# Minibinder variants against a response regulator receiver from Hyphomicrobiales

Target sequence: MRIGVDTSRTDNKRVFVVSGDEVTSAILTFMLTDGNETHELRDIEAAFEKGAEWKPDLLLVDAALVKAQGLSVLQDIAYRLPGAKVAIVVEEKDSGDAKTWVGAGAHAIIAHPLTIEAVRRQTDILLGRLSTKPKVQLFPRIPRTGSGV

Starting binder: EEEEEEEEEEEEEEEERAYRRLKKELFRMLQLFLKNKNPKDPKARKKLKAVIREWRRQKRRLRRIRRRRRRRRRRRRQ

Modelled complex:
Amino acid sequence: MRIGVDTSRTDNKRVFVVSGDEVTSAILTFMLTDGNETHELRDIEAAFEKGAEWKPDLLLVDAALVKAQGLSVLQDIAYRLPGAKVAIVVEEKDSGDAKTWVGAGAHAIIAHPLTIEAVRRQTDILLGRLSTKPKVQLFPRIPRTGSGV
Amino acid sequence: EEEEEEEEEEEEEEEERAYRRLKKELFRMLQLFLKNKNPKDPKARKKLKAVIREWRRQKRRLRRIRRRRRRRRRRRRQ
Repeated sequence: MRIGVDTSRTDNKRVFVVSGDEVTSAILTFMLTDGNETHELRDIEAAFEKGAEWKPDLLLVDAALVKAQGLSVLQDIAYRLPGAKVAIVVEEKDSGDAKTWVGAGAHAIIAHPLTIEAVRRQTDILLGRLSTKPKVQLFPRIPRTGSGV
Repeated sequence: EEEEEEEEEEEEEEEERAYRRLKKELFRMLQLFLKNKNPKDPKARKKLKAVIREWRRQKRRLRRIRRRRRRRRRRRRQ
């Protein structure tokens, strides 16, 4: 048995890295190669084509592609790749659009400057590997103002 | 006659070590690149791309070695 950087995340989810910038695409792919099966796609149409044969669990989409096609692309992704989570990778100059993209269907924003830790954490949250949600409600559904169960 | 399985295991281990060294180097270079406030610097981007290409090549090579060993082990056991 070798000691080292072994995959401790074994559910092997499918992640599309969708970017026209070769360096950005390679960086994200490198950050996510452990514990995920990644595919690099240069545009959203390629993602639809690949997703028809191999359905993704998550798409990381470069903000430049969303801007080029407009907000309707987020609805198109939701329709054509149902069940997939969408994170938009955003440069600082585009940070003002983040709320608009979330309102239109993006599940998360991954902002520059990128760090390995931030990208992995956000990906793990979206893929259901980390819970940031409140703990499961254990109380009965009886609204009361007092000591309760 | 030498043991072919032992040679195959040594080859895979050597390639795993090489892959891990390169991955560690790429991790360090990436951390430095991401701290750089000029992400469009063509010299820095060119350097990073070169290491990423080598990382992809070594990853493919290791995958091929592992697949070849799995097939050979199955044939020898049958």

All structures were predicted, and every binding outcome was computed from those models rather than measured.

## 1. L48W

Relative to the template (the best design so far, initially the starting binder), L48W was predicted to disfavor complex formation. Like leucine, the tryptophan in binder helix 2 lay against target I27, but binder R53 lost its salt bridge to target E22. The larger ring found no new partner and may have fitted poorly.

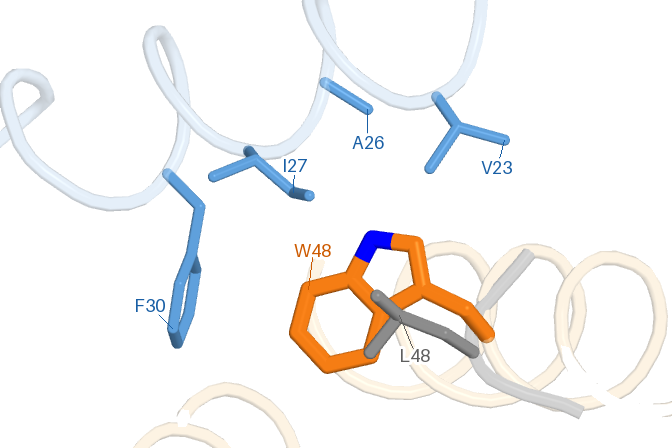
L48W near target V23, A26, I27 and F30, with the old side chain in gray, the new one in orange and target residues in blue. Throughout, dashed lines are the polar contacts of just the one model drawn; the discussion ignores those that don't recur across predictions.

## 2. W55F

The prediction was that W55F weakened binding. In binder helix 2, tryptophan spanned target F30 and T33, whereas phenylalanine reached only F30. The bridge from binder R53 to target E22 also disappeared. The smaller ring probably covered too little of this surface.

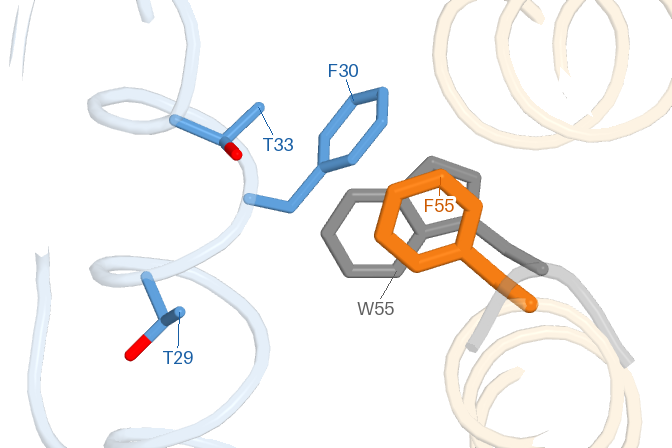
W55F beside target T29, F30 and T33.

## 3. K23P

Adding K23P to the binder was expected to make binding much weaker. The lysine in helix 1 had rested against target F30 and paired with target D34, and without it the complex could not be modelled reliably. Proline removed the charge and, lacking a backbone amide hydrogen, probably disturbed the helix too.

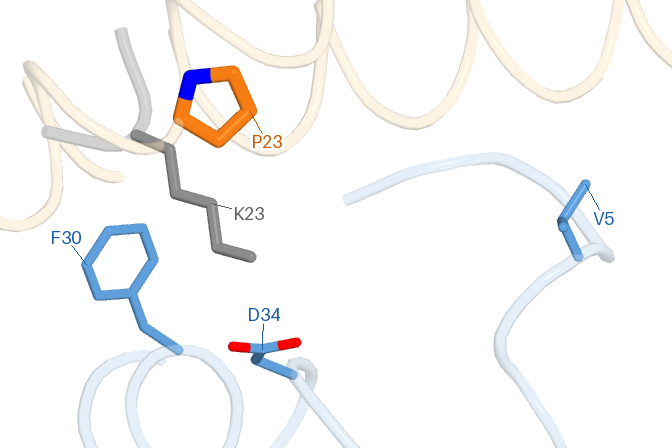
K23P with target V5, F30 and D34.

## 4. R56N

In the model, R56N seemed to disfavor complex formation. The arginine in binder helix 2 had formed a salt bridge with target E40, which the short, neutral asparagine could not replace. Binder F27 also lost contact with target F30. Both reach and positive charge appeared useful at position 56.

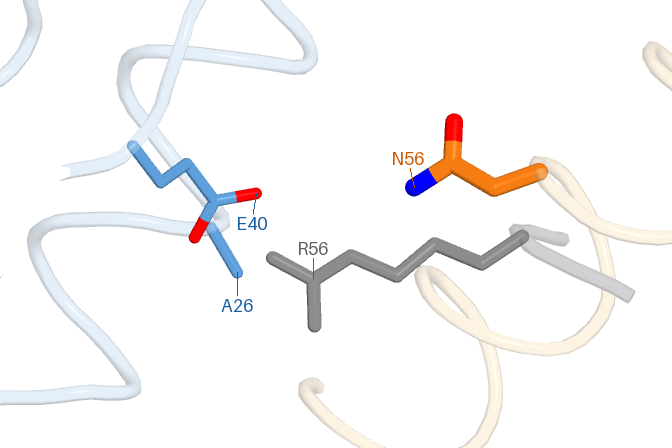
R56N with target A26 and E40.

## 5. L48A

L48A was predicted to weaken binding. Leucine had covered target I27, whereas alanine only grazed target V23. The binder moved on the target, and its R53 parted from target E22. A methyl group was probably too small to seat this part of helix 2.

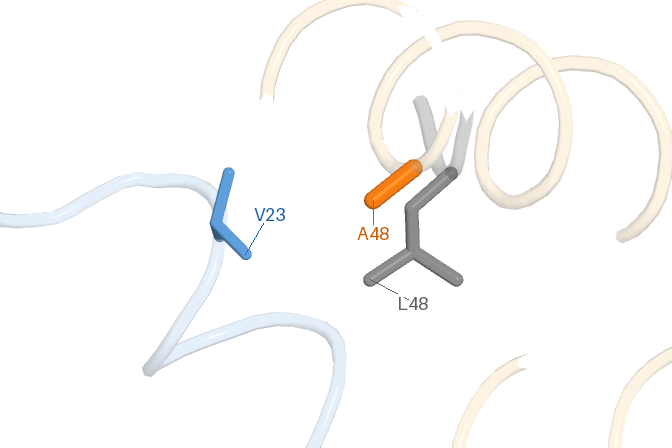
L48A near target V23, with the old binder superposed on the new pose.

## 6. Q31F

With Q31F, the computed binding was weaker. The glutamine in binder helix 1 had brushed target I116, but phenylalanine made no lasting contact, and binder F27 separated from target F30. The ring thus buried no evident target surface and may have unsettled its neighbors.

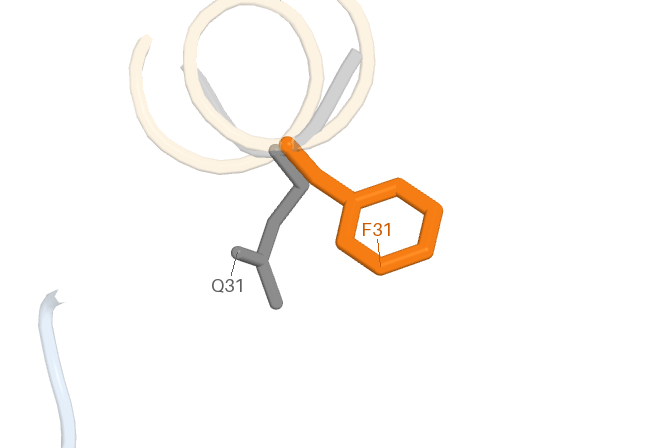
Q31F, with the old binder superposed on the new pose and no target residue close enough to draw.

## 7. R20L

R20L seemed to leave predicted complex formation essentially unaffected. The arginine in binder helix 1 had only skimmed target I3, and leucine found no consistent partner. Binder R53 again lost its bridge to target E22, suggesting that this loss alone need not be costly. The mutation was not retained.

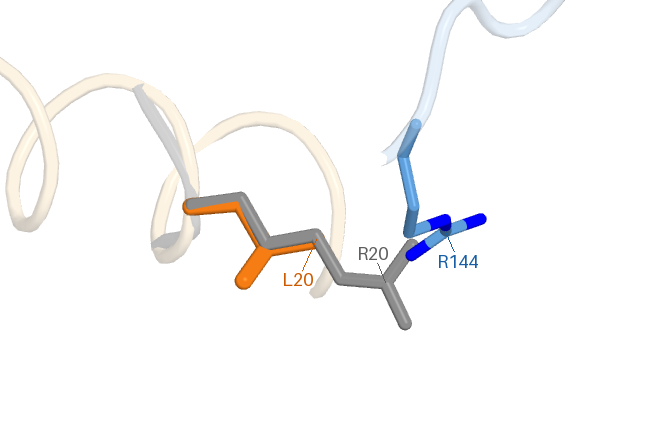
R20L near target R144, with the old binder superposed on the new pose.

## 8. L48V

The models suggested that L48V left binding about unchanged. Valine kept only a light contact with target I27. Binder L30 lost target M31 and I116 and binder R53 lost target E22, while binder W55 gained target T29, perhaps in compensation. Taken with the tryptophan and alanine variants, this suggested a preference for a medium-sized aliphatic side chain. The template kept leucine.

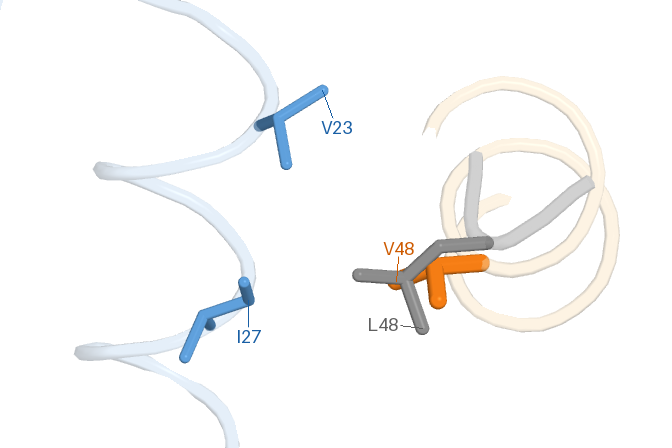
L48V beside target V23 and I27.

## 9. F33G

Introducing F33G was expected to make binding weaker. Glycine abolished the contact between this helix 1 position and target I27, and the binder settled differently. Binder L30 lost target M31 and I116, and binder K49 lost its salt bridge to target E22, although binder W55 gained target T29. The missing ring and glycine's low helix propensity may both have contributed.

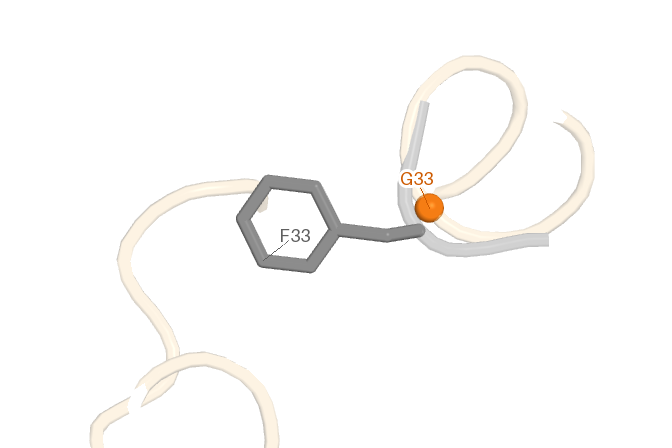
F33G, with the old binder superposed on the new pose and no target residue close enough to draw.

## 10. R45P

Relative to the template, R45P was computed to disfavor complex formation. The arginine in binder helix 2 had paired with target D21 and leaned on target V23, and proline did neither. The binder was displaced: its L30 left target M31 and I116 and its L48 left target I27, while its W55 gained target T29. Loss of the charged anchor could not be separated from proline's effect on the backbone.

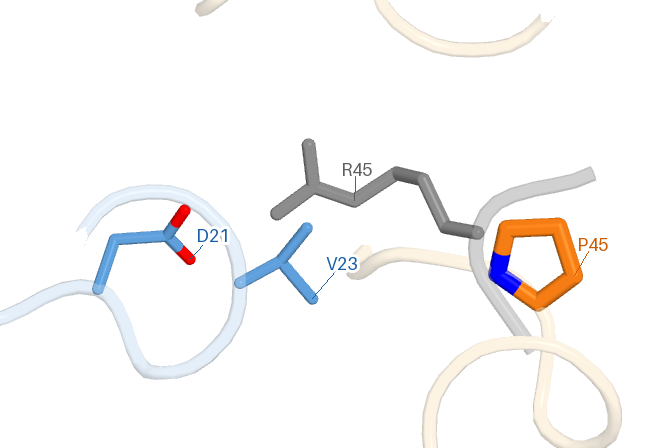
R45P with target D21 and V23.

## 11. I52P

I52P was predicted to weaken binding severely. Isoleucine had contacted target A26, whereas the variant gave no dependable binding arrangement. A proline within binder helix 2 probably distorted the segment that presented L48, W55 and R56 to the target.

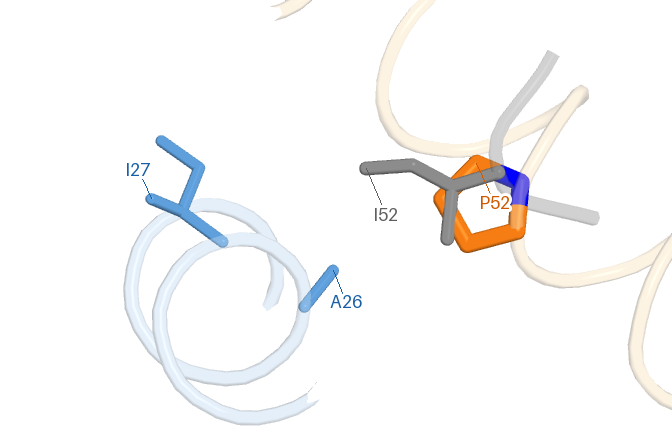
I52P near target A26 and I27.

## 12. L26D

Adding L26D to the binder made the modelled binding far weaker. The leucine in helix 1 had lain against target F30, and the aspartate variant could not be placed on the target with confidence. Burying a carboxylate beside an aromatic ring would strip it of water without supplying a polar partner, a likely reason for the decline.

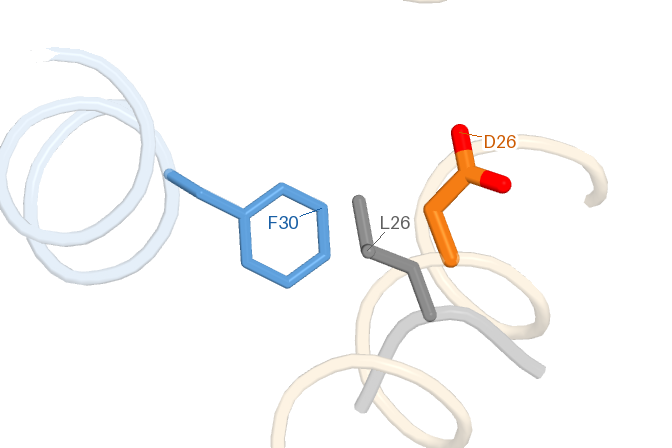
L26D beside target F30.

## 13. E16D

E16D appeared to have little effect on predicted complex formation. Neither acidic residue at this helix 1 position engaged the target consistently, and the bridge from binder R53 to target E22 was lost without evident penalty. The mutation was not retained.

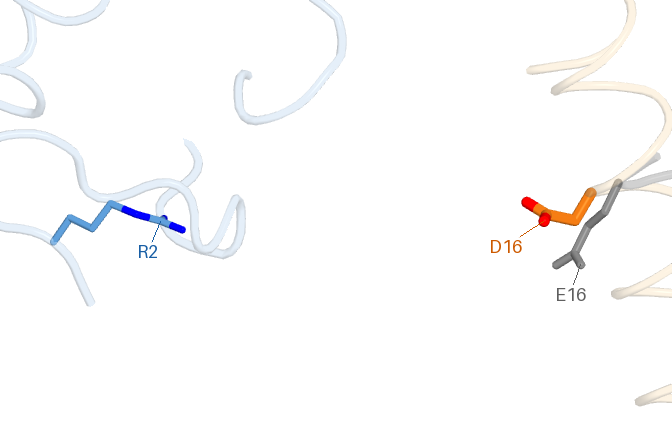
E16D near target R2.

## 14. K49L

The prediction was that K49L strengthened binding. The lysine in binder helix 2 had formed a salt bridge with target E22 and touched target V23, while leucine made nonpolar contact with E22. The contacts alone did not explain the gain. An exposed ion pair may have been worth little, particularly with binder R53 available to the same glutamate, and leucine may have supported the helix better. This variant became the template.

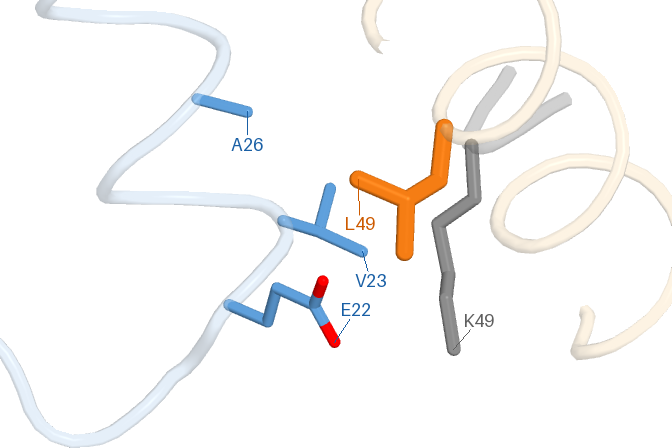
K49L with target E22, V23 and A26.

## 15. I52L

On the K49L template, I52L was expected to make binding tighter. Isoleucine at this helix 2 position had reached only target A26, whereas leucine extended across target A26, I27 and F30. Binder R56 also gained a salt bridge to target E22. Branching farther from the backbone probably let the same side-chain volume fit the hydrophobic patch more fully. K49L/I52L became the template.

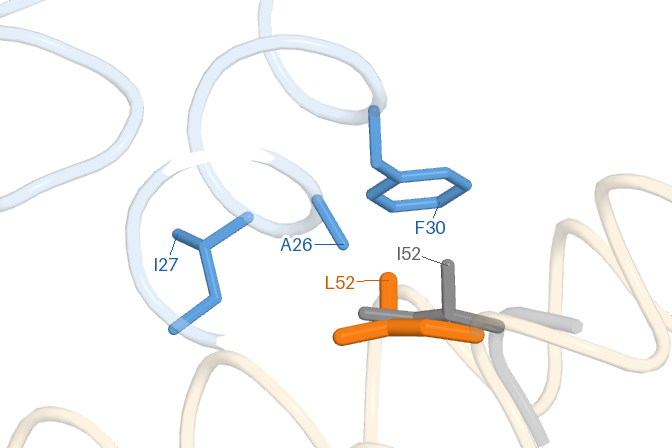
I52L against target A26, I27 and F30.

## 16. L26A

Relative to this template, L26A seemed to leave modelled complex formation largely unaffected. Alanine in helix 1 still touched target F30, although binder Q31 lost target I116 and binder R56 lost target E22. Set against L26D, this suggested that nonpolar character mattered more than size here. The template kept leucine.

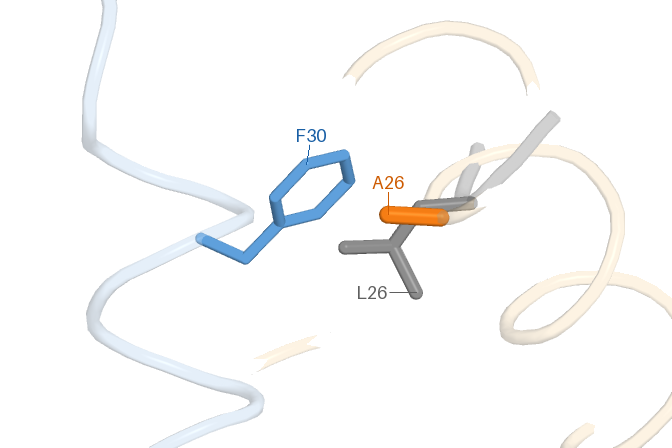
L26A beside target F30.

## 17. E16L

E16L was predicted to leave binding about the same. Leucine, like glutamate and aspartate, made no persistent contact with the target. This helix 1 position appeared to lie outside the interface, and the mutation was not retained.

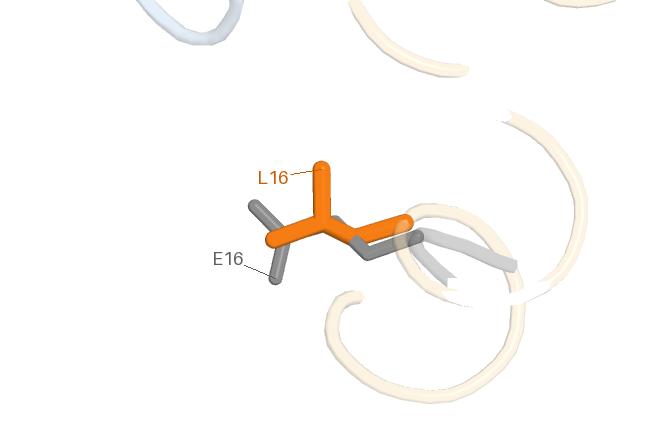
E16L, with no target residue close enough to draw.

## 18. L32A

Adding L32A made no appreciable difference to the computed binding. Neither side chain at this helix 1 position engaged the target, so trimming it removed no interface contact. The template was unchanged.

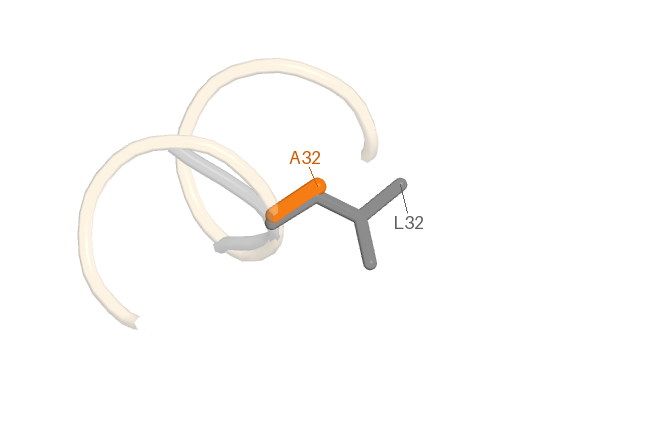
L32A, with no target residue close enough to draw.

## 19. L30V

L30V was predicted to disfavor complex formation. The leucine in binder helix 1 had nestled among target I27, F30, M31 and I116, whereas valine retained only F30 and I116. Binder Q31 also lost target I116, though binder F33 gained target V23. Valine was probably too short to fill this hydrophobic site, and the template kept leucine.

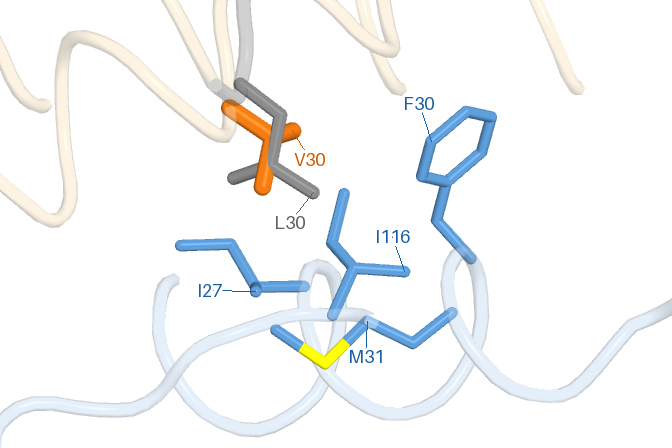
L30V among target I27, F30, M31 and I116.

## Final design

The best design overall carried K49L/I52L. Its interface was modelled with confidence, and it was predicted to bind far better than the starting binder.

Final binder: EEEEEEEEEEEEEEEERAYRRLKKELFRMLQLFLKNKNPKDPKARKKLLAVLREWRRQKRRLRRIRRRRRRRRRRRRQ

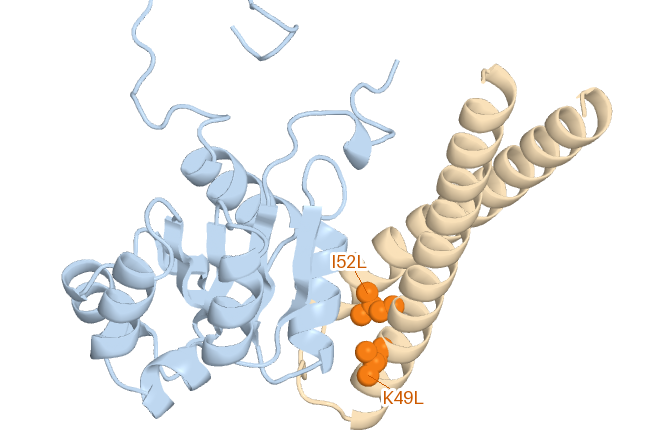
The final complex, with the target in pale blue, the binder in pale orange and the side chains that differ from the start as orange spheres.

## What the predictions favored

The predictions favored close nonpolar coverage of target A26, I27, F30, M31 and I116. On the binder, this meant leucine at 30 and 52, phenylalanine at 33, tryptophan at 55 and a medium-sized aliphatic residue at 48. Position 26 accepted leucine or alanine, and leucine was preferred to lysine at 49, beside target E22 and V23. Binder F27 and L34 extended the covered surface, the latter to target L114, but were not varied.

Around this core, the models favored long basic binder side chains facing target acids: K23 with D34, R45 with D21, and R56 with E40 and E22. The evidence was clearest for R56, since the other two were replaced only by proline. Binder positions 16, 20 and 32 tolerated the substitutions tried.

The predictions argued most strongly against proline at binder positions 23 and 52 and aspartate at 26. They also disfavored proline at 45, aromatic bulk at 31 or 48, a side chain as small as alanine at 48, and shortening the residues at 30, 33, 55 or 56.